Client: The target is [ribosomal protein bS18]-alanine N-acetyltransferase from Neptunicella marina: MSYANFLSCLSGKYFAFVAYQNEQLVGLYLAHQVLDELTLIEVGVAPEYRGKGYGKALMQHFEQQGVKRGAQQFWLEVRESNHIAIALYQSLDFSEIEIRKNYYPSENGHENAVVMSKFTF

The starting design is a 66-residue minibinder: MKLRPVSPVEFPDDVEVSEDNGFPFYEAVVERLLDEDGDEYFRLFARVDGRLRSKIVPRDSVLIYV

The predicted pose of the binder on its target:
Amino acid sequence: MSYANFLSCLSGKYFAFVAYQNEQLVGLYLAHQVLDELTLIEVGVAPEYRGKGYGKALMQHFEQQGVKRGAQQFWLEVRESNHIAIALYQSLDFSEIEIRKNYYPSENGHENAVVMSKFTF
Amino acid sequence: MKLRPVSPVEFPDDVEVSEDNGFPFYEAVVERLLDEDGDEYFRLFARVDGRLRSKIVPRDSVLIYV
């Protein structure tokens, strides 16, 4: 392993997928892998496709890609007020690990983040 | 707003396609960007049906559009 490759492993690698249907963006996700841990940086469904199960489909694809890439643990952070997303993650067996106070900026100051995790095994 | 890349990235010629729930997922190349204040953004490039498409997402994006 070269020195440059060693440093690259420590900083991790990003990958992303986009879902299109008939030239319309349906959804996307962005992931960051450091060794055997994979963090979900962003997942989203375009407005006209919401409420139809696409969020779950994106998460399932993310998890399948993570397993394919050798991840042993998934991480994500989500606004405490985003009850819809938290419920989705819980239904996919993500567990709340901790609260990071005042992590996200908001219109009236800051908002807490919920850190959630799931093992692939 | 001016966005600067963290490092050079090559745009994709090939696209990995997978199927889930009856529609394809296209693998995107990720370009990390910084604004003048040091806030991080990501530009995603994918070739969809022969066309190069891109989308910029902020690192601190909070909404899941579920």
């Amino acid at each position: 392993m070269s020195y440059a490759n060693f440093l690259s492993c420590l900083s991790g690698k990003y990958f992303a997928f986009v879902a299109y249907q008939n030239e319309q963006l349906v959804g996307l996700y962005l992931a960051h892998q450091v060794l055997d841990e994979l963090t979900l940086i962003e997942v989203g469904v375009a407005p006209e496709y919401r409420g139809k199960g696409y969020g779950k489909a994106l998460m399932q694809h993310f998890e399948q890609q993570g397993v394919k890439r050798g991840a042993q643990q998934f991480w994500l952070e989500v606004r405490e007020s985003n009850h819809i997303a938290i419920a989705l993650y819980q239904s996919l067996d993500f567990s709340e690990i901790e609260i990071r106070k005042n992590y996200y900026p908001s219109e009236n100051g800051h908002e807490n983040a919920v850190v959630m995790s799931k093992f692939t095994f | 707003m001016k966005l600067r890349p963290v490092s050079p990235v090559e745009f994709p010629d090939d696209v990995e396609v997978s199927e889930d729930n009856g529609f394809p997922f296209y693998e995107a190349v990720v370009e990390r960007l910084l604004d003048e204040d040091g806030d991080e953004y990501f530009r995603l490039f994918a070739r969809v049906d022969g066309r190069l498409r891109s989308k910029i997402v902020p690192r601190d994006s909070v909404l899941i559009y579920v």

What is the site like?

Consultant: The binder's second strand pairs with the target strand carrying A16 and V18, and its tail reaches toward the target's V43 and R50. All structures and binding changes here are computed, not measured.

Client: Assume we introduce S to Q at position 18 and E to V at 27. Is binding predicted to drop?

Consultant: Yes, sharply. The binder's strand residue S18 hydrogen-bonds to target H61, while its E27 lies against target F17 and forms a salt bridge with R69. The variant cannot be placed reliably, so losing those links is only a plausible cause. The start remains the parent sequence, our best design so far, which only an improvement replaces.

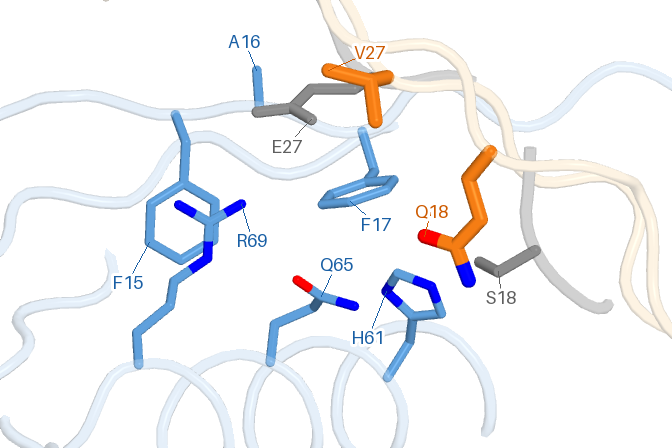
E to V at 27 and S to Q at 18 near target F17, H61 and R69, with old side chains gray, new ones orange and target residues blue. Here and below, any dashes link polar atoms that lie close in one sampled model; only those that persist from model to model count as bonds in the text.

Client: Rank V to W at position 30 plus I to S at 64 against the parent sequence.

Consultant: The parent sequence is predicted to bind more strongly. In the tail, I64 nestles against target V43, A85 and Y89, whereas serine only grazes N82 and A85. On the third strand, W30 keeps target Y14 and L30 but loses F15. Either loss could matter.

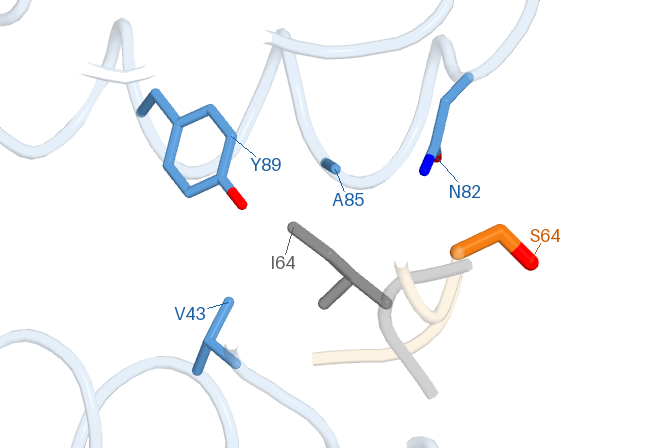
I to S at 64, beside target V43, A85 and Y89.

Client: Is binding worse or better with Y to F at position 26, F to R at 42 and L to Y at 63?

Consultant: Worse, as modelled. The binder's F26 retains the backbone bond to target V18, and position 63 stays peripheral. Arginine on the fourth strand gives up F42's hydrophobic contact with target Y14 and L30, the likeliest cost.

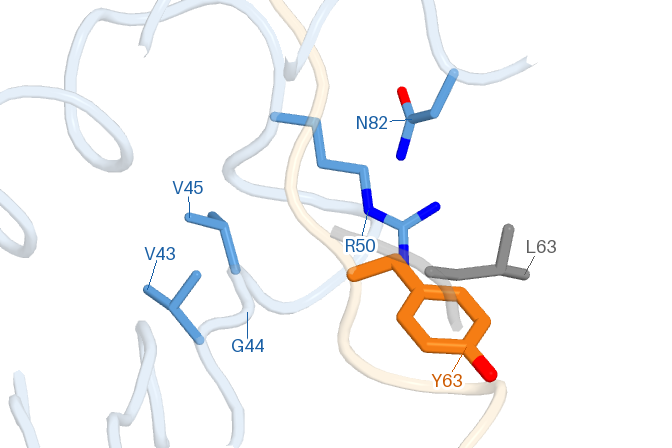
L to Y at 63, near target V43 and G44.

Client: Do P to R at position 24 and Y to D at 65 hurt binding?

Consultant: No, they are predicted to help, and both enter the parent sequence. Unlike proline, the binder's R24 has a backbone NH, and it extends the strand pairing to target Y20. In the tail, D65 keeps tyrosine's contact with target R50 and adds a salt bridge. Either could explain the gain.

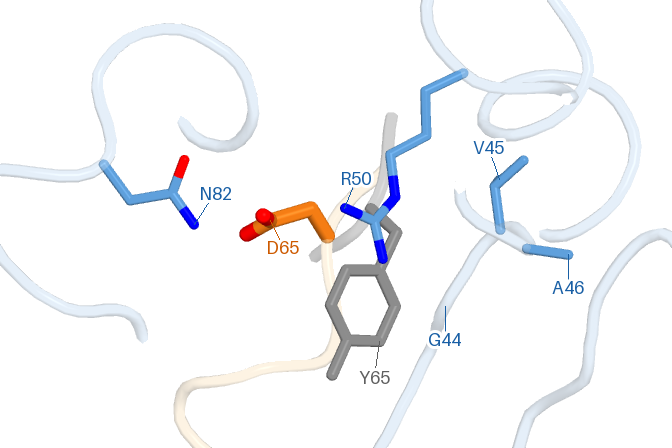
Y to D at 65, beside target R50.

Client: Do E to Y at position 16 and F to I at 23 make a better binder?

Consultant: No, predicted binding is similar. The binder's Y16 keeps target F17 but drops glutamate's links to Q65 and K68. Its I23 keeps target Y54 but loses Q21 and V26. Those lost contacts appear dispensable here.

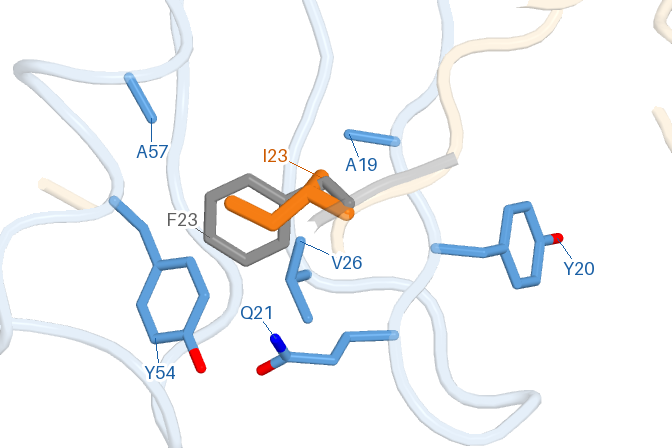
F to I at 23, near target Q21, V26 and Y54.

Client: What do F to L at position 42 and R to K at 59 do to affinity?

Consultant: They lower predicted affinity. Leucine still meets target Y14 and L30, but is smaller than the ring. The binder's loop residue R59 rests on target I41, which lysine hardly reaches. Both may loosen the fit.

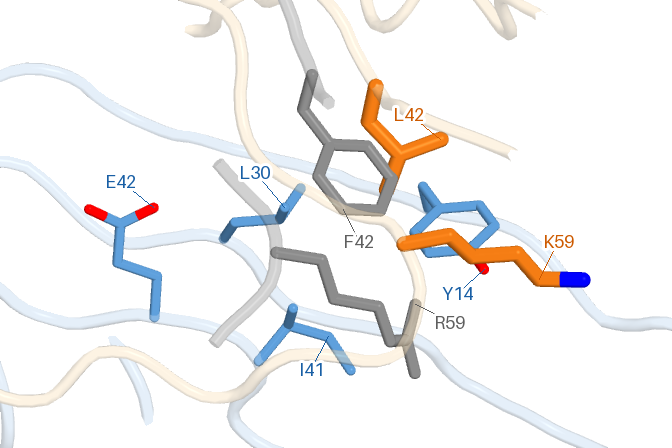
F to L at 42 and R to K at 59, near target Y14, L30 and I41.

Client: Suppose we introduce N to R at position 21, E to M at 27 and V to S at 48. Is binding predicted to drop?

Consultant: Yes, steeply. The binder's R21 trades target A57 for a hydrogen bond to Q60, and its S48 still meets target Y20. Methionine keeps target F17 but cannot form the salt bridge to R69. Both steps removing E27 fare very badly, suggesting its charge matters, though neither isolates it.

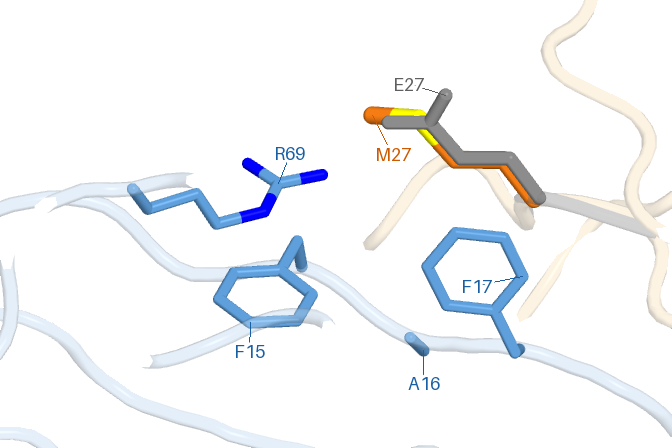
E to M at 27, beside target F17 and R69.

Client: Which binds more strongly, the parent sequence or a variant with V to L at position 62 and I to N at 64?

Consultant: The variant is predicted stronger, so both tail mutations are kept. Leucine gains packing and a backbone hydrogen bond with target E42, where valine had no lasting contact. Isoleucine touched target V43; asparagine fits against V78 and Y89 and hydrogen-bonds with Y89 and N82. This pocket seems to accommodate a polar group that finds partners.

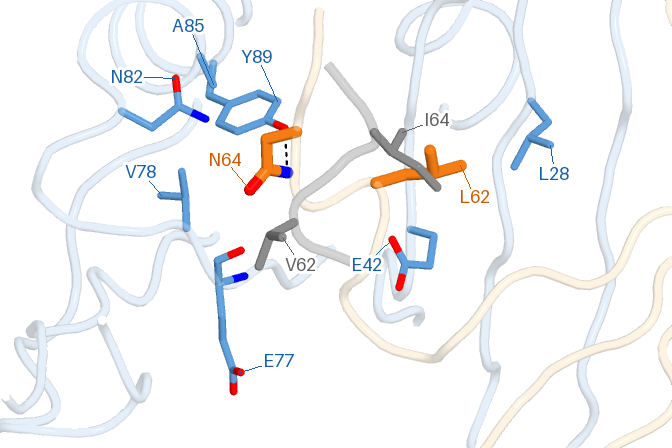
I to N at 64 and V to L at 62 near target E42, V78 and Y89, with the old binder overlaid on the new pose.

Client: Do R to W at position 24, P to N at 58 and V to F at 66 improve the binder?

Consultant: No, computed binding is about the same. The binder's W24 preserves the backbone bond to target Y20, and its N58, like proline, only skims target E42. Its terminal F66 adds packing against target Y89 while its N64 loses that packing, perhaps an even trade.

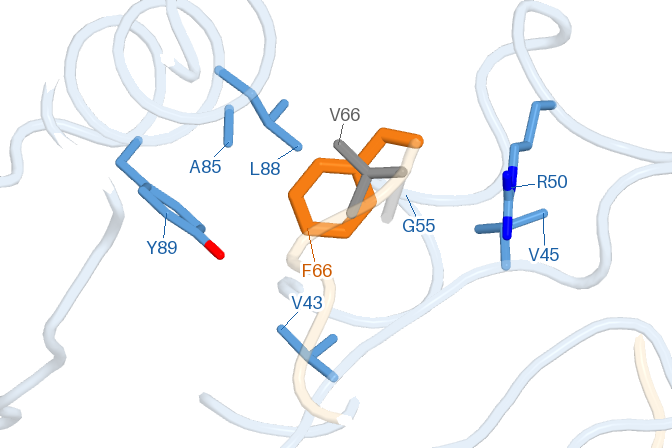
V to F at 66, near target A85, L88 and Y89.

Client: How do S to A at position 18, R to Y at 53 and R to Q at 59 affect affinity?

Consultant: It is expected to fall. Binder positions 18 and 53 barely reach the target either way. Glutamine loses R59's faint contacts with target Y14, I41 and E42, and binder E16 loses target F17 and Q65. These small changes don't clearly explain the drop.

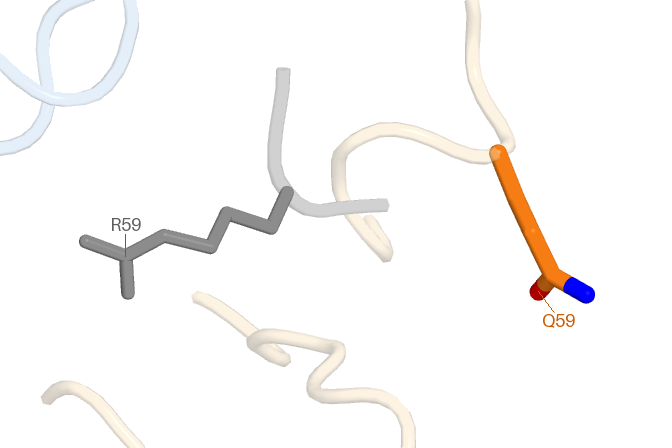
R to Q at 59, with the old binder overlaid on the new pose and no target residue close enough to draw.

Client: Assume F to L at position 23, R to T at 24 and D to S at 60. Is binding predicted to drop?

Consultant: No, it is predicted to rise, and all three join the parent sequence. The binder's L23 keeps target V26 and Y54, exchanging Q21 and A57 for A19, while its T24 maintains the strand pairing. Serine in the loop gives up a backbone bond to target E42 but removes a negative charge beside it, plausibly easing repulsion.

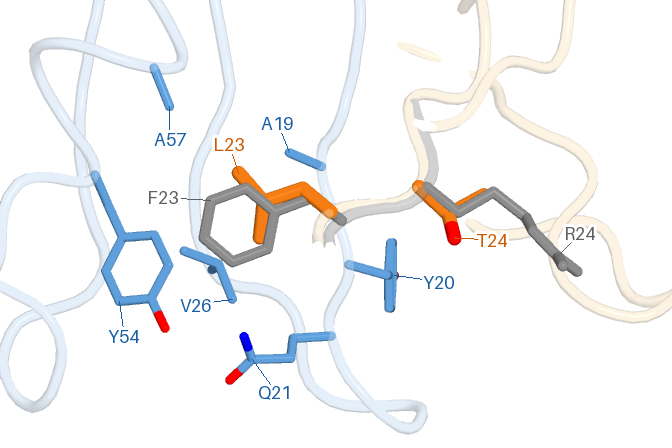
F to L at 23 and R to T at 24, near target A19, Y20, V26 and Y54.

Client: Rank D to V at position 20, N to D at 21 and K to Y at 55 against the parent sequence.

Consultant: They look equivalent in the predictions. The binder's loop loses N21's contacts with target A57 and Q60, and its V20 makes no lasting contact. On the fifth strand, tyrosine swaps lysine's contact with target L28 for V18, L25 and a hydrogen bond to Y20, possibly compensating.

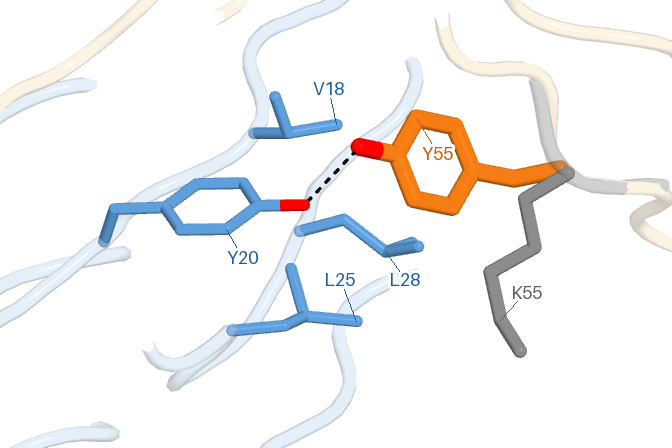
K to Y at 55, among target V18, Y20, L25 and L28.

Client: Is binding worse or better with F to R at position 11, D to V at 20 and N to D at 21?

Consultant: Predicted worse. Binder position 11 stays off the interface. Valine now meets target A57 and H61, but aspartate again loses the hydrogen bond to Q60. That loss may show without the binder's Y55, although an indirect effect of R11 is possible.

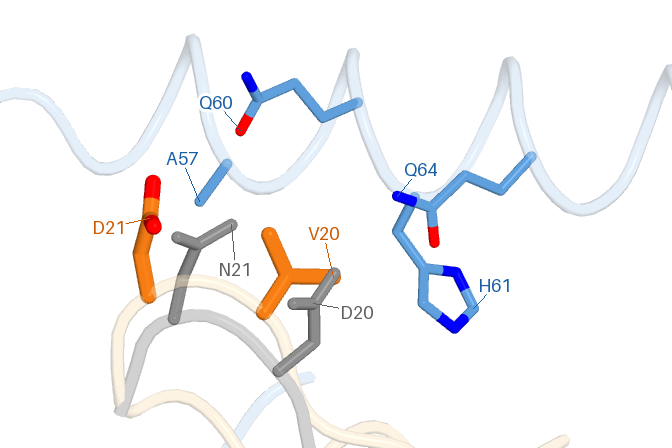
D to V at 20 and N to D at 21, facing target A57, Q60 and H61.

Client: Do T to V at position 24, K to F at 55 and L to E at 63 hurt binding?

Consultant: No, modelled binding is essentially unchanged. Valine keeps the backbone bond to target Y20, phenylalanine trades target L28 for V18 and L25, and binder position 63 stays at the margin.

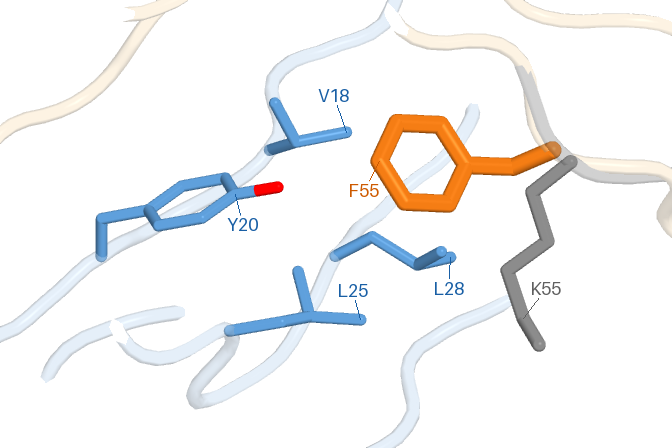
K to F at 55, near target V18, L25 and L28.

Client: Do D to Y at position 20, L to F at 23 and F to L at 42 make a better binder?

Consultant: No, a worse one by prediction. Tyrosine gains contacts along the target helix at Q60, H61 and Q64, and phenylalanine trades target A19 for Q21 and A57. Leucine still touches target Y14 and L30, yet every step replacing the binder's F42 fares worse, hinting that its ring matters.

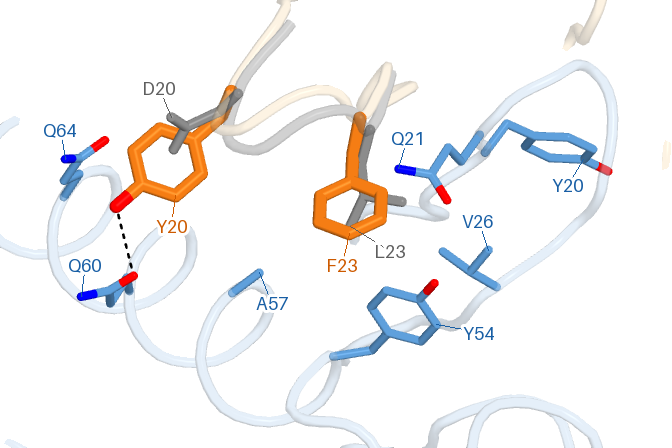
L to F at 23 and D to Y at 20, near target V26, Y54, Q60 and Q64.

Client: What do E to S at position 10 and K to Y at 55 do to affinity?

Consultant: Predicted affinity holds steady. Binder position 10 has no stable contact either way. Tyrosine again leaves target L28 for V18, L25 and Y20, so extra contact here brings no evident benefit.

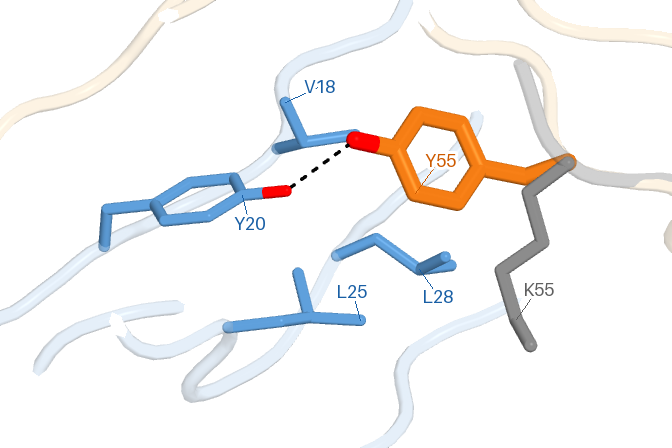
K to Y at 55, beside target V18, Y20 and L25.

Client: Suppose we introduce F to V at position 25 and N to A at 64. Is binding predicted to drop?

Consultant: No, it is predicted to stay level. Valine keeps target F17 and H61 but loses A19 and L58. Alanine retains only packing with target V43, shedding asparagine's hydrogen bonds. The contacts don't explain this tolerance, which cautions against crediting N64 alone for the earlier gain.

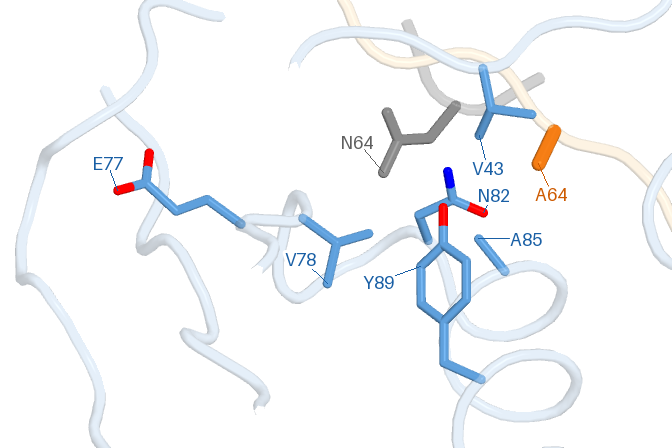
N to A at 64, among target V43, E77, N82 and Y89.

Client: Which design is best overall?

Consultant: The one carrying L23, T24, S60, L62, N64 and D65, predicted to bind far better than the start, with a confidently modelled interface: MKLRPVSPVEFPDDVEVSEDNGLTFYEAVVERLLDEDGDEYFRLFARVDGRLRSKIVPRSSLLNDV

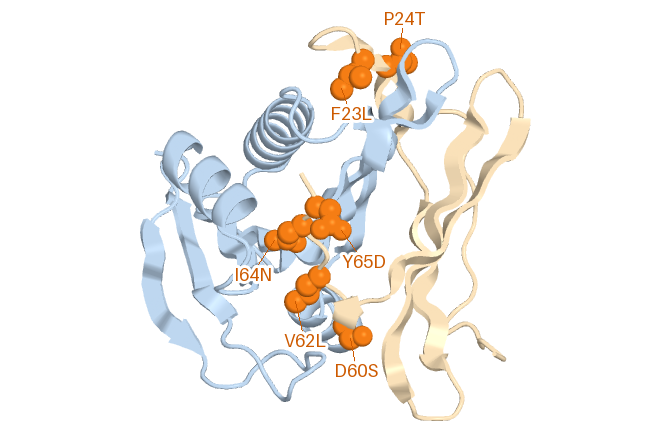
The final complex, with the target pale blue, the binder pale orange and side chains differing from the start as orange spheres.

Client: What does this target want from a binder?

Consultant: The predictions favor backbone pairing from binder positions 24, 26 and 28 to target Y20, V18 and A16, with various non-proline residues acceptable at 24. They favor glutamate at 27 facing target R69, phenylalanine at 42 against target Y14 and L30, and probably arginine at 59. Along the tail, they lean toward neutral 60, leucine at 62 and an acid at 65 beside target R50, with asparagine or alanine at 64. Avoid uncharged replacements at 27, losing the ring at 42 and negative charge beside target E42. Since the mutations come in groups, each preference remains an inference.